# Substitutions in a nanobody against a DUF2116 Zn-ribbon protein

## The starting design

The starting design is a 113-residue nanobody, numbered sequentially along its chain: QVQLVESGGGLVQPGRSLRLSCAASGYDFSEFRMAWYRQAPGKQRELVASISTSGSTKYADSVKGRFTISRDNGKNTVYLQMNSLKPEDTAVYYCNVFLGPYWGQGTQVTVSS

Its target is a DUF2116 family Zn-ribbon domain-containing protein from a Flavobacteriales bacterium: MEIVYNEIQQCKECGDRLRGRADKRYCHDACRSAFNNRKNKALLDPIKSINMALSRNRKILKEVYDLVGDENSVNVRKLIIKGFLFDYYTHIQDASDGKKYKYCYDFGYVESSNGEYLISKYPVTYL

Predicted structure:
Amino acid sequence: MEIVYNEIQQCKECGDRLRGRADKRYCHDACRSAFNNRKNKALLDPIKSINMALSRNRKILKEVYDLVGDENSVNVRKLIIKGFLFDYYTHIQDASDGKKYKYCYDFGYVESSNGEYLISKYPVTYL
Amino acid sequence: QVQLVESGGGLVQPGRSLRLSCAASGYDFSEFRMAWYRQAPGKQRELVASISTSGSTKYADSVKGRFTISRDNGKNTVYLQMNSLKPEDTAVYYCNVFLGPYWGQGTQVTVSS
């Protein structure tokens, strides 16, 4: 008996095990339609869309922050390549270096010179 | 909220030592880079030293070799050991989360003969 694991053997909408073609992703046309309708509705919901952008931005800032360490400076291309959305942030905070950092939750960014960004981390306290 | 209380300052003669302490609370201390700053009369506040979450340190040129920053994550405390003090080190010393916007009262260090 040859056992082959295939991650596409569950319906993307309901999670039931699929029978038939290896490329099958939905058990019924109704499940495919429901999945696509729910996905399209989420993309049109401005609250969910903005929350996704903020969450993605925070993840990107954390990844870059961990890579640059004590240098805390990065070329803007590093952010652009990762898909960073510069206009989506939660708040602005003055910093001790005299700059105004835009924050996605606990990670911040600011342009320090043409094409260079500084990345910061500051505690989010409960309000 | 972030709370920072500096202590250990005083009046000392040139060449002597002081050890500053900073008690931090209100946040997950071990997850943040910490720093000491100082402000001399009539001057802007300047970064003196910083210490990362992993213990990596950086110093202003004016204090390299004389000052040592350290941290104790178990006590939520940052230290500044200041050796070979000079009159130019006279200032109010503040600790903070690195790049943090809010300041405590600080602790006065005066180096005078």

All structures and binding outcomes here are in silico predictions, not measurements.

The binder's Val2, Tyr27, Phe32 and Val97 gather around the target's Tyr122–Pro123 loop, while CDR1's Glu31 forms a salt bridge with target Lys121. Binder Arg33, Ser56 and Lys58 hydrogen-bond to target Asp70, and binder Tyr37, Leu99 and Trp103 meet target Ser96. Each new design is compared with the incumbent, the best so far.

## Design 1: L99F and Y102W

This pair is predicted to weaken binding sharply. In CDR3, Leu99 shares a backbone hydrogen bond with target Ser96 and lies against target Asp97 and Tyr101, while Tyr102 only grazes target Tyr122. The variant has no reliable placement, so crowding by the larger rings is only a possible explanation.

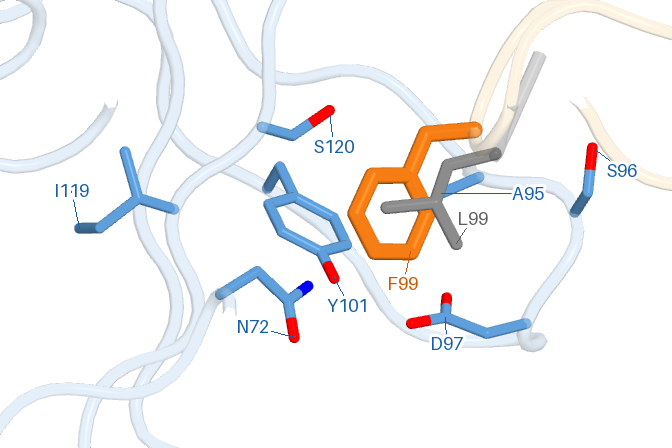
L99F near target Ser96, Asp97 and Tyr101, with the old side chain gray, the new one orange and target residues blue. The close-ups each come from a single predicted structure, whose polar contacts are dashed; some don't hold up in repeat predictions, and the text doesn't count them.

## Design 2: R33S and P101L

Predicted affinity decreases steeply. CDR1's Arg33 hydrogen-bonds to the backbone of target Asp70, and CDR3's Pro101 rests against target Gln93 and Tyr122. Serine has less reach and leucine lacks proline's backbone constraint. Either could matter, but no dependable complex emerges.

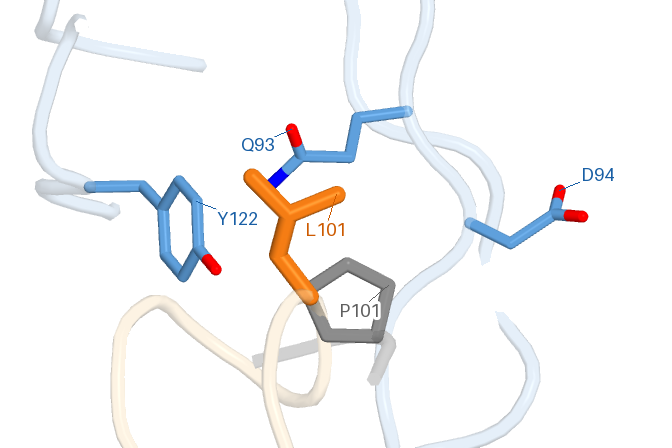
P101L laid onto the earlier pose, near target Gln93, Asp94 and Tyr122.

## Design 3: L99Y and P101S

These CDR3 substitutions are predicted to impair binding severely, leaving the pose uncertain. Tyrosine adds bulk where leucine meets target Asp97 and Tyr101, while serine offers less nonpolar surface to target Tyr122 and may loosen the loop.

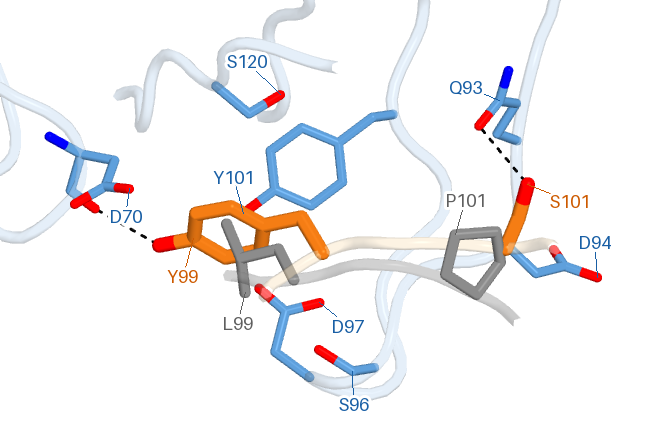
L99Y and P101S near target Gln93, Ser96, Asp97 and Tyr101.

## Design 4: F32V and Y102W

The combination is predicted to destabilize the complex greatly. CDR1's Phe32 spans target Lys121, Tyr122 and Pro123, a surface valine is probably too small to cover. The variant cannot be placed reliably, and the tryptophan in CDR3 may share responsibility.

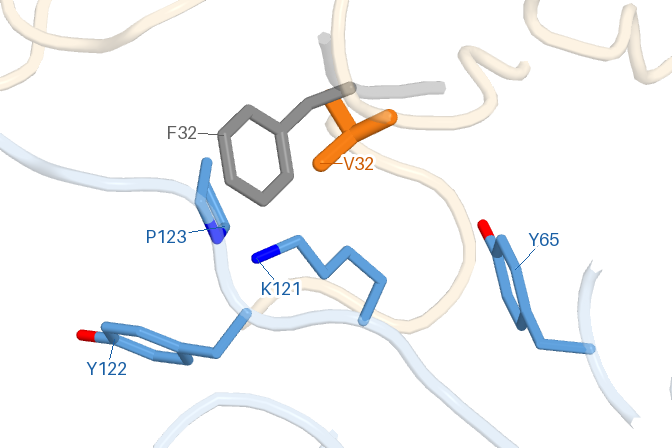
F32V near target Lys121, Tyr122 and Pro123.

## Design 5: S52K and L99N

This design is predicted to strengthen binding and becomes the incumbent. The nanobody repositions, and CDR3's Asn99 trades leucine's contacts for hydrogen bonds to the backbones of target Asn72 and Ile119. It also touches target Leu118 and Ser120, bonding to the latter through its own backbone. An amide can both donate and accept hydrogen bonds, which plausibly suits exposed backbone.

In CDR2, Ser52's faint contact with target Asp70 gives way to Lys52's equally faint one with target Asp66. Binder Phe98 gains target Tyr65 and Val68, and binder Lys58 forms a salt bridge with Asp70. The binder's Glu31 salt bridge and its Arg33 and Tyr37 hydrogen bonds are lost. Neither substitution can be credited alone.

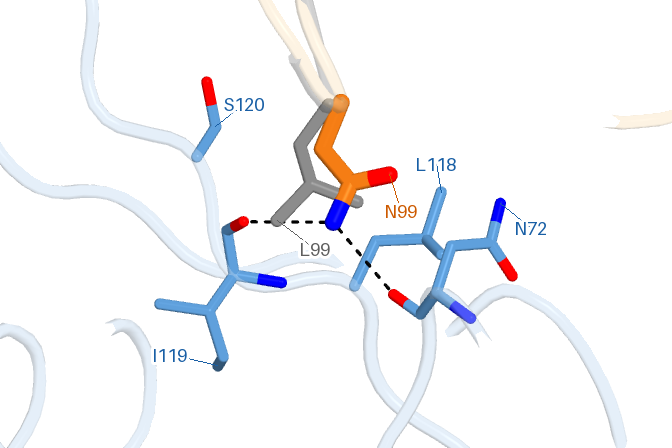
L99N near target Asn72, Leu118, Ile119 and Ser120, with the old binder laid onto the new pose.

## Design 6: F32Y and V97I

Predicted affinity increases, and the new incumbent carries both substitutions alongside Lys52 and Asn99. CDR1's Tyr32 keeps phenylalanine's contacts with target Lys121, Tyr122 and Pro123. In CDR3, Val97 reaches only Tyr122 in the shifted pose, whereas Ile97 also reaches Pro123. Its extra carbon may fill the space better, though the two effects are not separated.

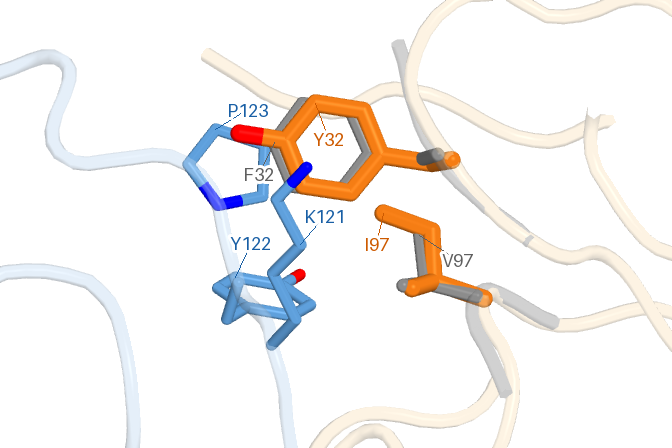
F32Y and V97I beside target Lys121, Tyr122 and Pro123.

## Design 7: K58R and G100V

The pair is predicted to diminish binding substantially. CDR2's Arg58 keeps the salt bridge to target Asp70, and CDR3's Val100 presses against target Tyr122, which glycine only brushes. However, binder Phe98 loses target Tyr65 and Asn72, and binder Pro101 loses its backbone hydrogen bond with target Ser96. Losses on both sides of position 100 suggest that the loop needs glycine's conformational freedom.

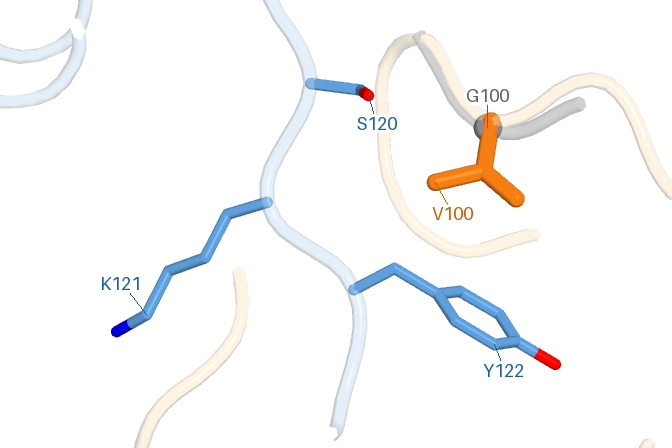
G100V near target Ser120, Lys121 and Tyr122.

## Design 8: N99S and P101L

These substitutions are predicted to weaken binding greatly. Ser99 makes only glancing contacts in place of asparagine's hydrogen bonds, perhaps because it is too short. Leu101 meets target Gln93 and Tyr122 but gives up proline's contacts with target Ala95, Ser96 and Tyr101. The pose shifts, and new salt bridges from binder Arg33 and Lys58 to the target's Asp70–Glu71 stretch do not compensate.

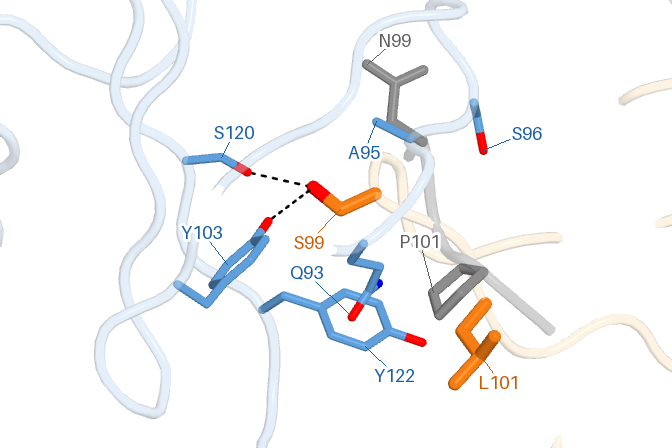
N99S and P101L near target Gln93, Ser96, Ser120 and Tyr122, with the old binder laid onto the new pose.

## Design 9: F98V and P101L

A large decrease in predicted affinity follows, with no trustworthy pose. CDR3's Phe98 covers target Tyr65, Val68 and Asn72, probably more than valine can reach. Removing Pro101 may also disturb the loop where it meets target Ser96.

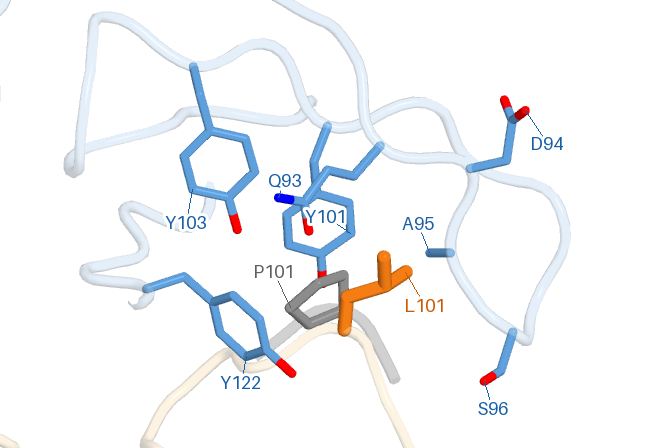
P101L laid onto the earlier pose, near target Ala95, Ser96, Tyr101 and Tyr122.

## Design 10: Y27I and P101I

This design is predicted to destabilize the complex severely. CDR1's Tyr27 lies against target Pro123, and binder Pro101 nestles among target Ala95, Tyr101 and Tyr122. No clear binding mode emerges with the isoleucines, suggesting that hydrophobicity cannot replace ring shape in at least one position.

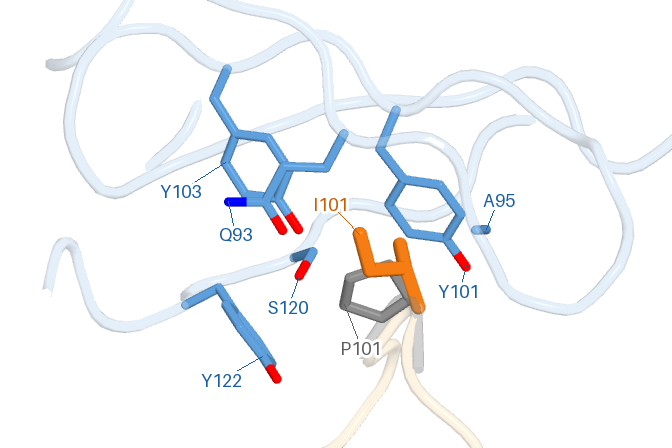
P101I laid onto the earlier pose, near target Ala95, Tyr101 and Tyr122.

## Design 11: Y27V and G100P

Together these are predicted to impair binding heavily, and the placement is unresolved. Valine removes the CDR1 ring that meets target Pro123. Proline restricts CDR3 where glycine skims target Tyr101, Ser120 and Tyr122, again consistent with a need for backbone freedom.

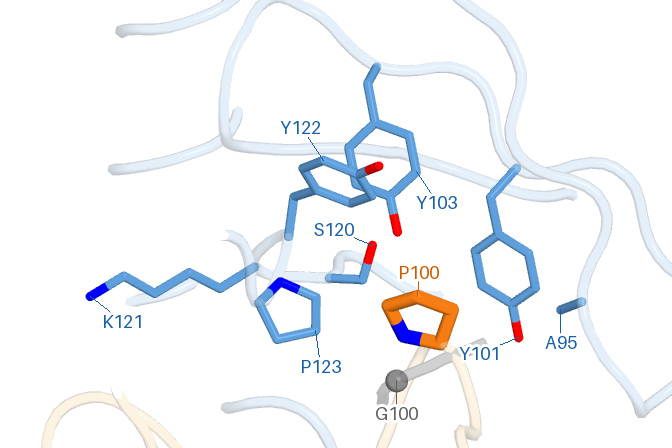
G100P near target Tyr101, Ser120 and Tyr122.

## Design 12: R33Y and F98I

Predicted affinity decreases markedly. CDR1's Tyr33 settles against target Tyr65, which arginine only grazes. However, CDR3's Ile98 meets target Asp70 instead of Tyr65, Val68 and Asn72, and binder Asn99 loses its hydrogen bond to Asn72. Binder Lys58 gains a salt bridge with target Glu71, to no net benefit. Phenylalanine may help hold its neighbor in position.

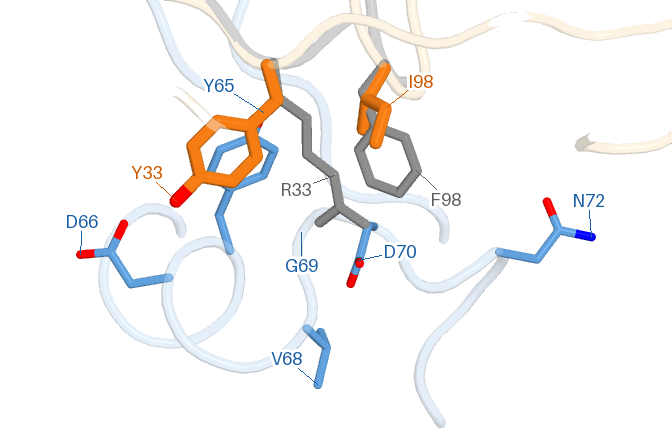
R33Y and F98I near target Tyr65, Val68, Asp70 and Asn72.

## Design 13: I97F and N99L

The pair is predicted to diminish binding sharply. Phe97 keeps isoleucine's contacts with target Tyr122 and Pro123, but Leu99, lacking a polar side chain, returns to target Ser96 and Asp97. As the pose shifts, binder Val2 loses Tyr122 and Pro123, and binder Phe98 loses target Tyr65. Salt bridges from binder Glu31 to target Lys121 and binder Lys52 to target Asp70 do not offset the losses.

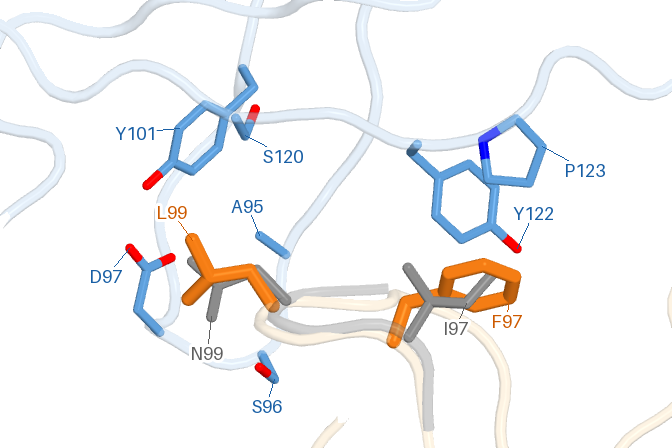
I97F and N99L near target Ser96, Asp97, Tyr122 and Pro123, with the old binder laid onto the new pose.

## Design 14: E31W and N99Q

This design is predicted to weaken binding. CDR1's Trp31 retains the backbone hydrogen bond to target Lys121, and CDR3's Gln99 preserves asparagine's bonds to target Asn72, Ile119 and Ser120. Close packing with Ser120 is lost, as is binder Phe98's contact with Asn72. The longer amide may fit less snugly, although tryptophan could also contribute.

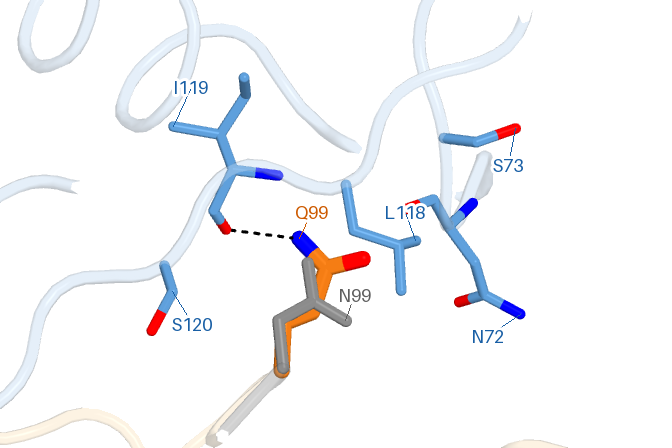
N99Q near target Asn72, Leu118, Ile119 and Ser120.

## Design 15: Y32R and F98R

The arginines are predicted to destabilize the complex greatly, and no credible pose remains. Binder Tyr32 lies along target Lys121–Pro123, and binder Phe98 against target Tyr65 and Val68. Flexible, charged chains probably suit these largely nonpolar contacts poorly, and Lys121 may repel Arg32.

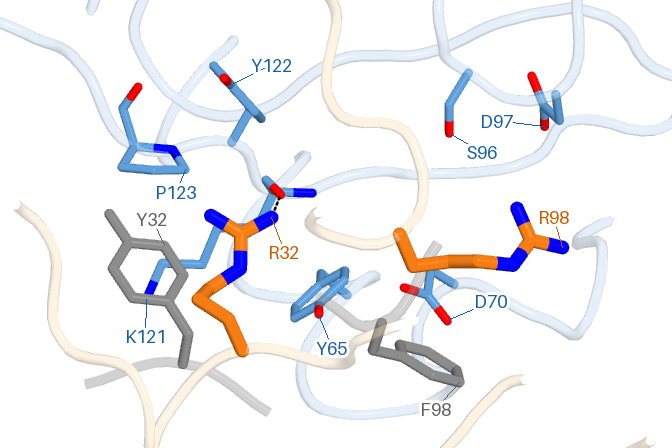
Y32R and F98R near target Tyr65, Lys121, Tyr122 and Pro123.

## Design 16: K52S and I97V

Restoring these starting residues is predicted to impair binding substantially. Neither residue at CDR2 position 52 holds a lasting target contact, and binder Val97 still touches target Tyr122 and Pro123, so local contacts do not explain the result. The pose shifts: binder Phe98 loses target Tyr65 and Asn72, and binder Lys58 loses its Asp70 salt bridge, while binder Glu31 and Arg33 gain salt bridges. Lys52, Ile97 or both may support the incumbent's orientation indirectly.

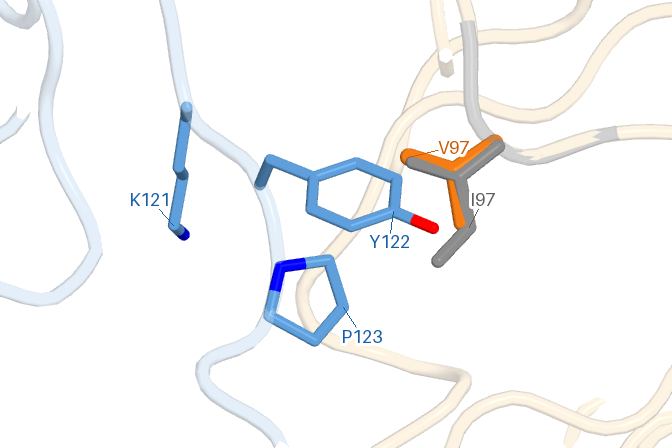
I97V near target Lys121, Tyr122 and Pro123, with the old binder laid onto the new pose.

## The final design

Design 6 is best overall, carrying F32Y, S52K, V97I and L99N. Its interface is modelled with confidence, and its predicted binding is far stronger than the starting design's.

Final sequence: QVQLVESGGGLVQPGRSLRLSCAASGYDFSEYRMAWYRQAPGKQRELVASIKTSGSTKYADSVKGRFTISRDNGKNTVYLQMNSLKPEDTAVYYCNIFNGPYWGQGTQVTVSS

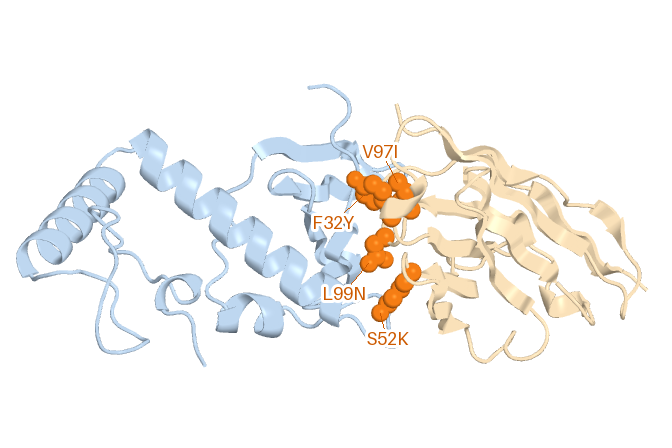
The final complex, with the target pale blue, the binder pale orange and side chains that differ from the start as orange spheres.

## What this target wants

The predictions favor close cover of the target's Tyr122–Pro123 loop by aromatic rings at binder positions 27 and 32, supported by Val2 and Ile97. In CDR3, they favor phenylalanine at 98 against target Tyr65 and Val68, and a short amide at 99 bonding to the backbones of target Asn72 and Ile119. Glycine at 100 and proline at 101 appear to shape the loop, with binder Pro101 and Trp103 bonding to target Ser96 and binder Tyr102 to target Gln93. In CDR2, Lys58 pairs with target Asp70, and Lys52 may help indirectly.

The predictions disfavor replacing the binder's rings at 27, 32 and 98 with aliphatic residues, putting arginine at 32 and 98, altering Gly100 or Pro101, and trading CDR3 contacts for extra salt bridges. Because every substitution is tested in a pair, these preferences for individual positions remain inferences.